The binder covered a surface of a bacterial NAD(+)--rifampin ADP-ribosyltransferase made up of two helical stretches and their neighbouring loops, where aromatic and aliphatic side chains lay among charged ones. All structures were computed, and every change in binding reflected how a prediction rated the interface, not an experiment.

Target sequence: MTYASAATGPYYHGTGAQLAVGDLLAPGFGSNFADRALAHIYFSGTLDAATWGCELAKGEGRERIYIVEPTGPFEDDPNLTDKKFPGNPTASYRSRAPLRIVGEVSTWEPHPPERLAEMKAHLARMEAEGGAEIID

Starting binder sequence: QNSSSDQNVIIRAILDAMFDLKDQLEDPDVSREEAIEDLKERMKEIAEESAGYFPGFFKEIMKIIDDALENPDEDDDDLIFKLLDLWFETFGFV

Modelled complex:
Amino acid sequence: MTYASAATGPYYHGTGAQLAVGDLLAPGFGSNFADRALAHIYFSGTLDAATWGCELAKGEGRERIYIVEPTGPFEDDPNLTDKKFPGNPTASYRSRAPLRIVGEVSTWEPHPPERLAEMKAHLARMEAEGGAEIID
Amino acid sequence: QNSSSDQNVIIRAILDAMFDLKDQLEDPDVSREEAIEDLKERMKEIAEESAGYFPGFFKEIMKIIDDALENPDEDDDDLIFKLLDLWFETFGFV
């Protein structure tokens, strides 16, 4: 496993779930795009990625972005690393070990509703056209 | 130490610019050429402020923009789709 830039906190996880400081967020929690439980838990060093994460989350809870701490080794998210261009532009990561909730982001900028709707439609169109499978 | 914060600002600004183009293409007071030239200028400004982040993306988006200016018959929805597709292929989920 290749370590990502572990010295570059803070890290975020967007979700609709209500969690408390100290809770562990295990792999397979709240999968957004997969039909099955995922083997990794996903997080990011960018608020924009976490914003999309909570805005696209399946489930009924209020959208939330948590500040998280990985509890074990983690790596660059292969779904968002070295895609069309080299690098990890969103600072996206994954781990087989749980994340610990260490805080909640109190102020973050949601995407405007019409923009979110258009991005969801674009994503659905990409899936219908045989978009890349999730690497988990 | 703040590279991920800088990336976030850049990624959001790019998407904002793409949606501003979409709005301008629907505005009867703005010509198609004006809308696309505005996107071109704004994307240059974002690239200048990006401190060298995402050079492949900026090269590719400028090709899409220049091709759109050279092909006035291109469908606006097709142009928007190409721009958003590049954004997703670079920054988005699969």
């Amino acid at each position: 496993m290749t370590y990502a830039s572990a010295a570059t906190g803070p890290y975020y996880h967007g979700t609709g779930a209500q969690l408390a400081v100290g809770d562990l967020l295990a792999p397979g929690f709240g999968s957004n795009f997969a039909d099955r439980a995922l083997a990794h838990i996903y997080f990011s060093g960018t608020l924009d990625a976490a914003t999309w994460g909570c805005e696209l989350a399946k489930g009924e809870g209020r959208e939330r972005i948590y500040i998280v701490e990985p509890t074990g080794p983690f790596e660059d998210d292969p779904n968002l690393t070295d895609k069309k261009f080299p690098g990890n532009p969103t600072a996206s990561y994954r781990s087989r070990a749980p994340l610990r909730i260490v805080g909640e982001v109190s102020t973050w900028e949601p995407h405007p509703p019409e923009r979110l709707a258009e991005m969801k439609a674009h994503l659905a169109r990409m899936e219908a056209e045989g978009g890349a499978e999730i690497i988990d | 130490q703040n590279s991920s914060s800088d990336q976030n600002v850049i990624i959001r600004a790019i998407l904002d610019a793409m949606f501003d183009l979409k709005d301008q293409l629907e505005d009867p007071d703005v010509s198609r050429e004006e809308a696309i030239e505005d996107l071109k200028e704004r994307m240059k400004e974002i690239a200048e402020e990006s401190a060298g982040y995402f050079p492949g993306f900026f090269k590719e988006i400028m090709k899409i923009i220049d091709d759109a200016l050279e092909n006035p018959d291109e469908d606006d929805d097709d142009l928007i789709f190409k721009l958003l597709d590049l954004w997703f292929e670079t920054f988005g989920f699969v």

The 94-residue minibinder met the target mainly through its first and fourth helices. Each step altered the running best, initially the starting design, and was compared with it. Substitutions were carried forward only where stated.

The first step changed the binder's Gln1 to Tyr and Leu84 to Thr. Gln1 had no persistent target contact, while Leu84, in helix 4, rested against the target's His122. Predicted binding was reduced. Tyr1 found no partner and Thr84 only grazed His122. The shorter, more polar threonine may have covered the ring poorly, although the two substitutions were not separated.

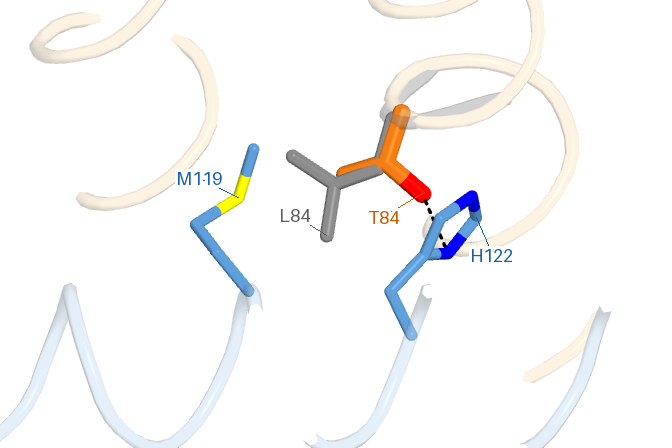
Leu84 to Thr near target Met119 and His122, with the old side chain gray, the new one orange and target residues blue. The close-ups each come from a single predicted structure, whose polar contacts are dashed; a bond that most other predictions lack is treated as absent in the text.

Binder Phe93, in the C-terminal loop, lay against the target's Trp52 and Leu56 and was changed to Gly. Predicted binding was unchanged. Gly93 only brushed target Asn79 and Leu80, suggesting that the ring had contributed little on balance despite its hydrophobic neighbours.

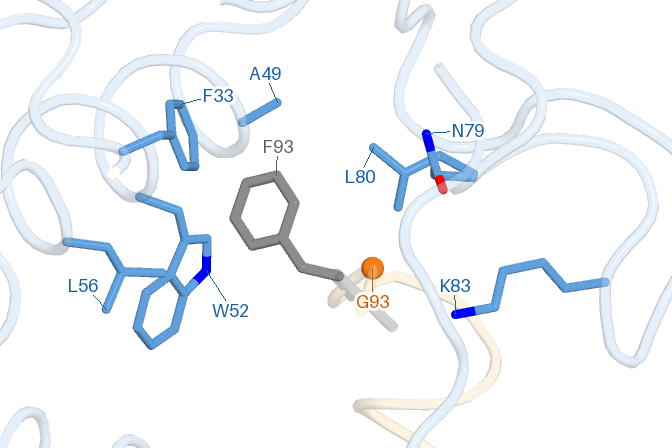
Phe93 to Gly, with target residues including Trp52, Leu56, Asn79 and Leu80.

The next step combined Phe19 to Tyr with Trp87 to Ile. In helix 1, Phe19 had contacted the target's Arg115, Glu118 and Met119, and in helix 4, Trp87 had contacted its Trp52 and Met119. The pair was predicted to impair binding severely, and the binder could no longer be placed reliably. Losing the broad indole surface was a plausible cause, but the added hydroxyl could also have mattered.

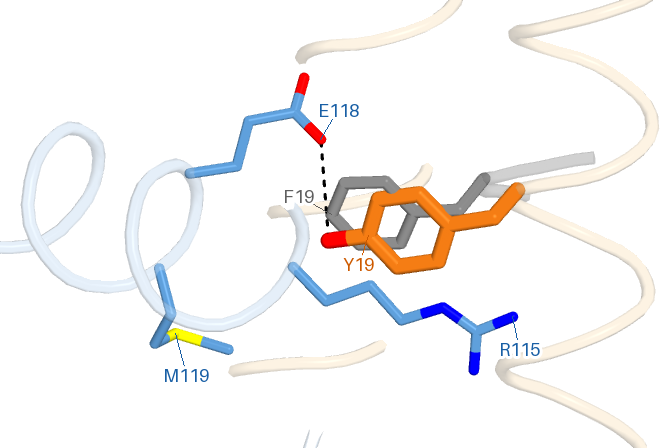
Phe19 to Tyr, with target Arg115, Glu118 and Met119.

Asn8 to Glu was then tried together with Phe93 to Gly. Asn8, in helix 1, had touched the target's Asp48 and hydrogen-bonded to its backbone, while Phe93 had met target Trp52 and Leu56. Predicted binding improved, and both substitutions entered the running best. Glu8 lay against target Thr46 and Asp48 and hydrogen-bonded to the backbone of both Leu47 and Asp48. Since Gly93 alone had been neutral, the glutamate probably supplied the gain. A carboxylate can accept bonds from exposed amides at the start of a helix, which may have outweighed repulsion from Asp48.

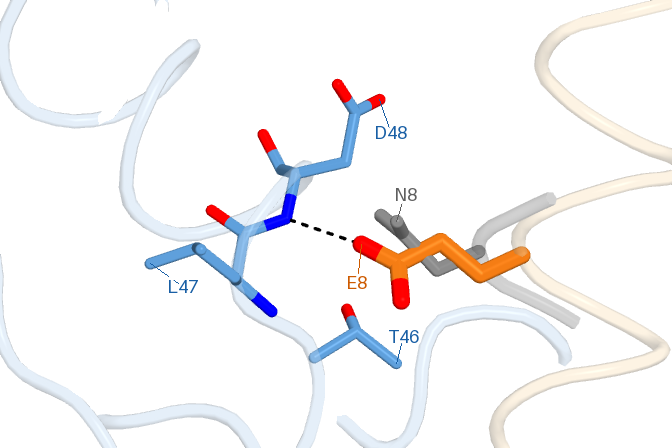
Asn8 to Glu, with target Thr46, Leu47 and Asp48.

In helix 4, Phe81 sat against the target's His122 and Arg125 and was changed to Trp. Predicted binding stayed about level. The indole kept the same partners, so the smaller ring apparently already covered the useful surface.

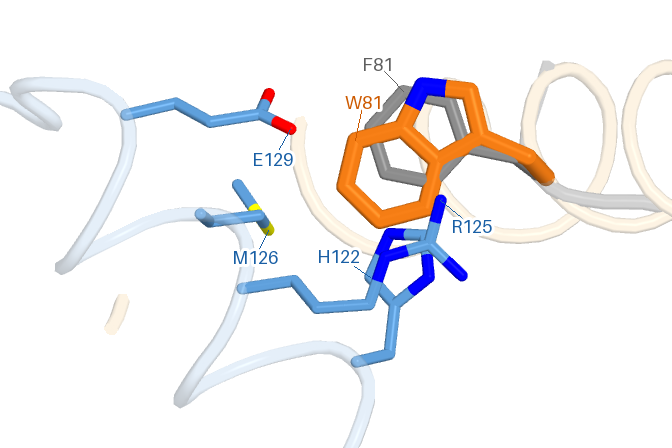
Phe81 to Trp, with target His122, Arg125, Met126 and Glu129.

Binder Glu8, which engaged the target's Thr46, Leu47 and Asp48, was changed to Ser. This left predicted binding essentially unchanged. Serine made only glancing contact with Thr46 and Asp48, and relief of the charge repulsion may have offset the lost hydrogen bonds in this background.

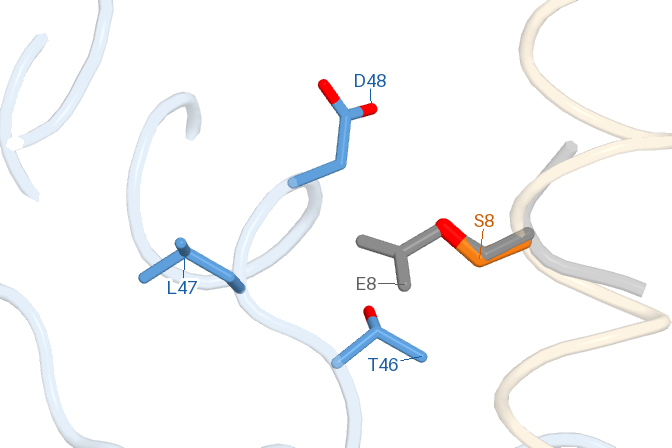
Glu8 to Ser, with target Thr46, Leu47 and Asp48.

The binder's terminal Val94, in contact with target Leu123, was changed to Ile. Predicted binding did not shift appreciably. Ile94 only skimmed target Met126 and Ala132, consistent with a loosely held chain end.

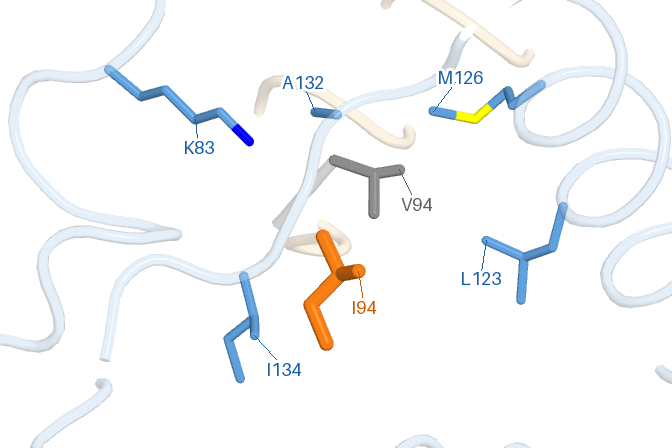
Val94 to Ile, with target residues including Leu123, Met126 and Ala132.

Phe57 to Tyr altered a helix 3 residue that leaned on the target's Phe85. The substitution was predicted neither to improve nor to impair binding. Tyr57 preserved the aromatic contact, and its hydroxyl gained no evident partner.

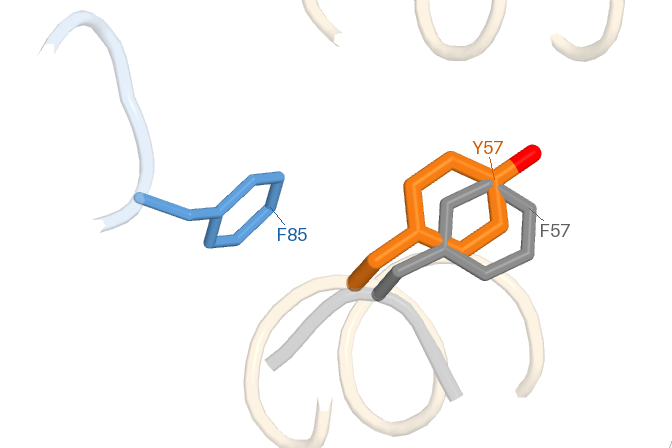
Phe57 to Tyr, with target Phe85.

Binder Phe88, in helix 4, touched the target's Met119, His122 and Leu123 and was changed to Trp. Predicted binding was improved, and Trp88 joined the running best. The indole retained Met119 and Leu123 and, in place of His122, reached Trp52 and Leu56, the target residues that Phe93 had once covered. Bridging the two helical stretches probably buried more hydrophobic surface. Elsewhere, binder Leu15 lost contact with target Trp52 and Met119, and Glu8 no longer sat close to the charge of target Asp48.

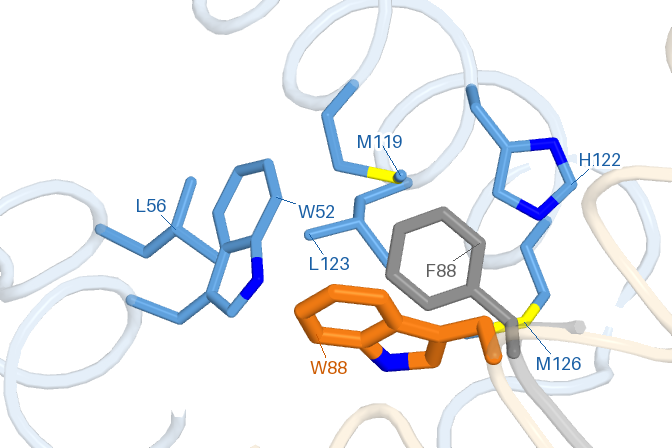
Phe88 to Trp, with target residues including Trp52, Leu56, Met119 and Leu123.

Phe81, now adjoining the target's His122, Arg125 and Met126, was changed to Tyr. There was no clear change in predicted binding. Tyr81 kept all of these contacts and added a hydrogen bond to target Glu129. Such a bond at an interface edge competes with water, which may explain why it brought no benefit.

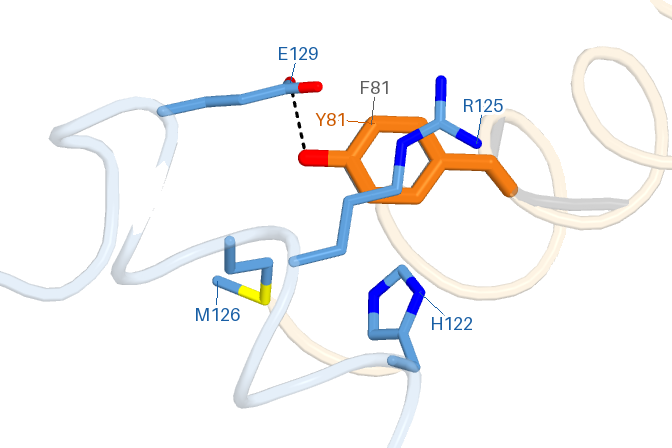
Phe81 to Tyr, with target His122, Arg125, Met126 and Glu129.

Glu8 to Ser was tried again, with Trp88 present. Here the glutamate had touched target Thr46 and hydrogen-bonded to the backbone of Asp48. Predicted binding was reduced, even though Ser8 bonded to the backbone of target Leu47 and Asp48 and the binder's Ser4 and Gln7 gained contacts. With the charge repulsion already gone, serine perhaps had nothing to relieve, but the contacts did not fully explain the loss.

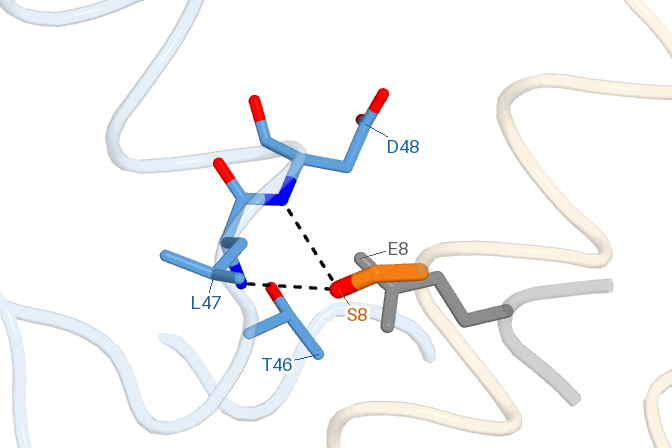
Glu8 to Ser, with target Thr46, Leu47 and Asp48.

Two helix 4 substitutions followed, Phe81 to Ala and Phe91 to Val. Phe81 had covered the target's His122, Arg125 and Met126, and Phe91 its Pro89. Together they were predicted to impair binding. Ala81 scarcely reached His122, Val91 moved to target Thr90, and salt bridges from binder Lys22 to target Glu118 and binder Asp78 to target Arg125 disappeared. The loss of either ring could have been responsible.

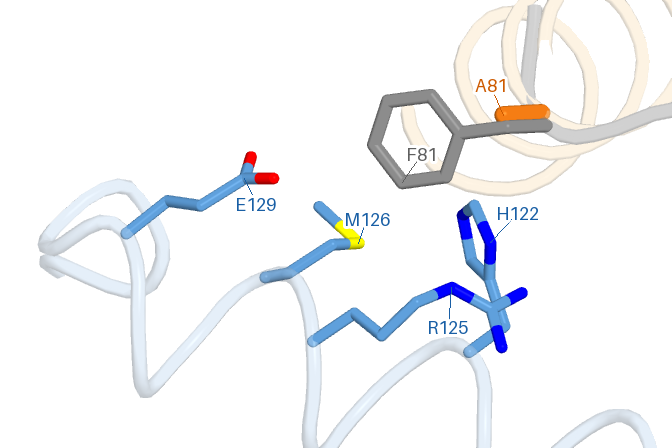
Phe81 to Ala, with target His122, Arg125, Met126 and Glu129.

The binder's Thr90, in helix 4 beside target Phe85, was changed to Tyr. Predicted binding fell sharply. Tyr90 contacted target Lys84 and Phe85, but binder Phe57 lost Phe85 and binder Leu86 lost both. The bulky ring seemed to displace its neighbours from this loop, and new salt bridges to Lys84 from binder Glu60 and Glu89 did not compensate.

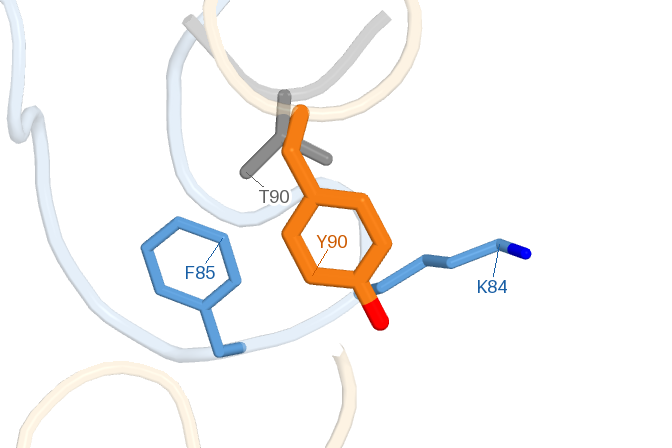
Thr90 to Tyr, with target Lys84 and Phe85.

Asp78 to Glu lengthened a helix 4 side chain that formed a salt bridge with the target's Arg125. Predicted binding was unaffected. The bridge persisted, presumably because the flexible arginine could accommodate either acid.

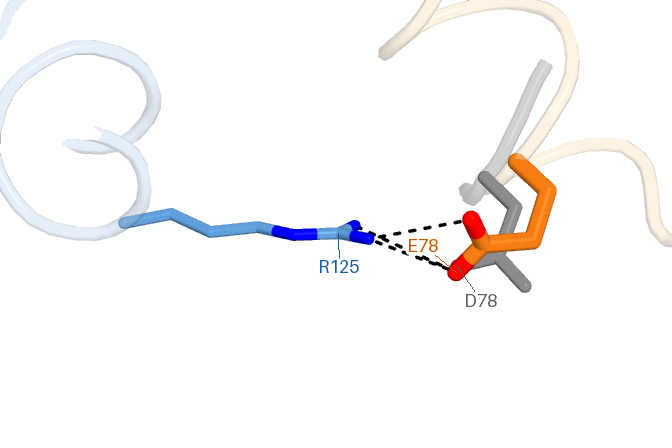
Asp78 to Glu, with target Arg125.

The next step paired Phe19 to Glu with Val94 to Ser. Phe19 had lain along the target's Arg115 and Glu118, and Val94 against its Asn79 and Ile134. Predicted binding declined. Glu19 still touched Arg115 but brought a negative charge close to Glu118, while Ser94 held no lasting contact. Repulsion and lost nonpolar contact were both plausible causes, and neither substitution was tested alone.

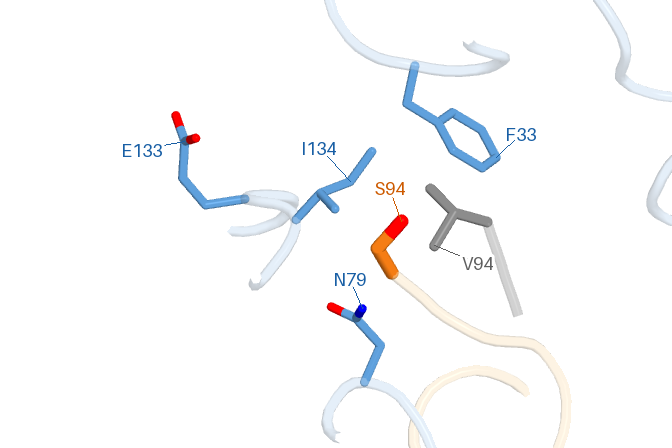
Val94 to Ser, with the old binder laid onto the new pose and target Phe33, Asn79, Glu133 and Ile134 drawn.

Binder Leu84, which rested against the target's His122, was changed to Ala on its own. The substitution was predicted to impair binding greatly. Alanine hardly reached the histidine, and no other contact changes were seen. Together with the earlier threonine variant, this suggested that the position needed enough nonpolar bulk to cover the ring.

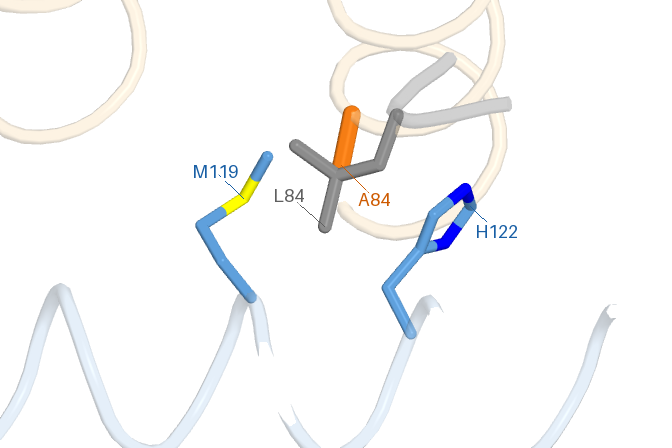
Leu84 to Ala, with target Met119 and His122.

The adjacent binder residue, Asp85, only grazed the target's His122 and Met126 and was changed to Leu. Predicted binding remained much the same. Leu85 made firmer contact with Met126, but that surface was perhaps too peripheral to matter.

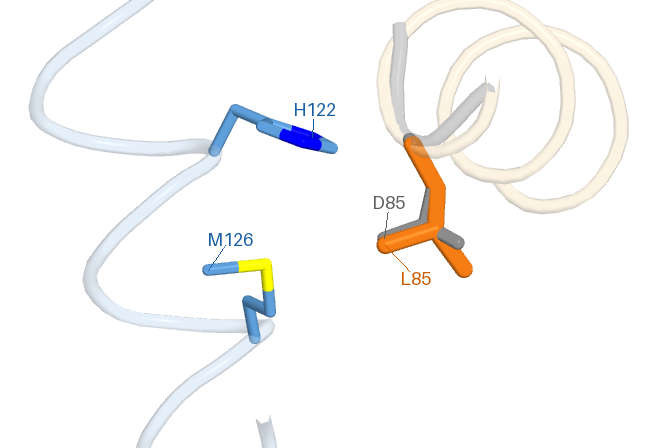
Asp85 to Leu, with target His122 and Met126.

Gly92, at the end of helix 4 and in faint contact with the target's Leu80, was changed to Met. This was predicted to improve binding, and Met92 was retained in the running best. It settled against target Ala49 and Trp52, while the backbone of binder Phe91 gained a hydrogen bond to target Thr90. The flexible, nonpolar side chain probably filled space that glycine had left empty, and may also have steadied the helix.

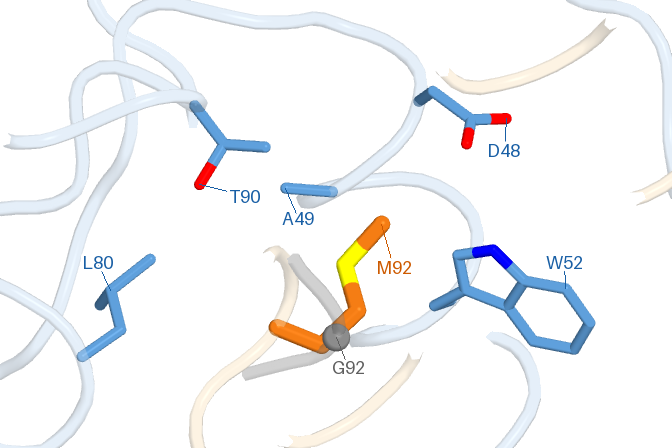
Gly92 to Met, with target residues including Ala49, Trp52 and Leu80.

Asp16 to Glu was combined with Asp77 to Phe. In helix 1, Asp16 had formed a salt bridge with the target's Arg115, whereas Asp77, in helix 4, had only slight contact with its Arg125. Predicted binding was greatly reduced. Glu16 lost the bridge despite keeping its charge, and Phe77 lay against Arg125. The longer acid may have been poorly positioned, or removing a negative charge near Arg125 may have been costly.

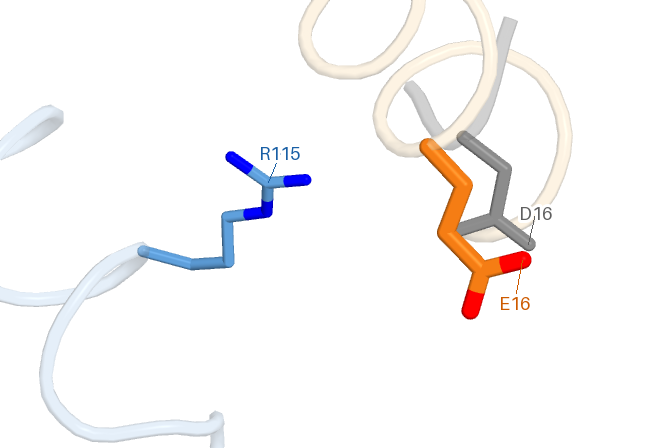
Asp16 to Glu, with target Arg115.

The best design overall carried Asn8 to Glu, Phe88 to Trp, Gly92 to Met and Phe93 to Gly. Its predicted binding was greatly improved over the start, and its interface was modelled with confidence.

Final binder sequence: QNSSSDQEVIIRAILDAMFDLKDQLEDPDVSREEAIEDLKERMKEIAEESAGYFPGFFKEIMKIIDDALENPDEDDDDLIFKLLDLWWETFMGV

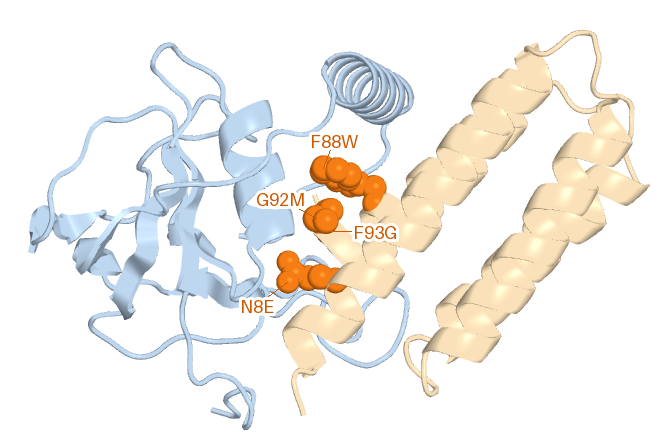
The final complex, with the target pale blue, the binder pale orange and side chains that differ from the start shown as orange spheres.

The predictions favored a nonpolar core on binder helix 4: tryptophan at 88 spanning target Trp52, Leu56, Met119 and Leu123, methionine at 92 against target Ala49 and Trp52, and leucine at 84 over target His122. Glutamate at binder position 8 suited the backbone around target Asp48, and a compact residue at 90 left room for the binder's Phe57 and Leu86 at target Phe85. Evidence from paired substitutions more tentatively supported keeping the binder's Trp87, Phe19, Phe91, Asp16 and an aromatic ring at 81. Binder positions 57, 78, 81 and 94 tolerated similar side chains, and the ring at 93 was dispensable. The predictions argued most clearly against shrinking Leu84 or crowding position 90 and, less certainly, against placing an acid beside target Glu118.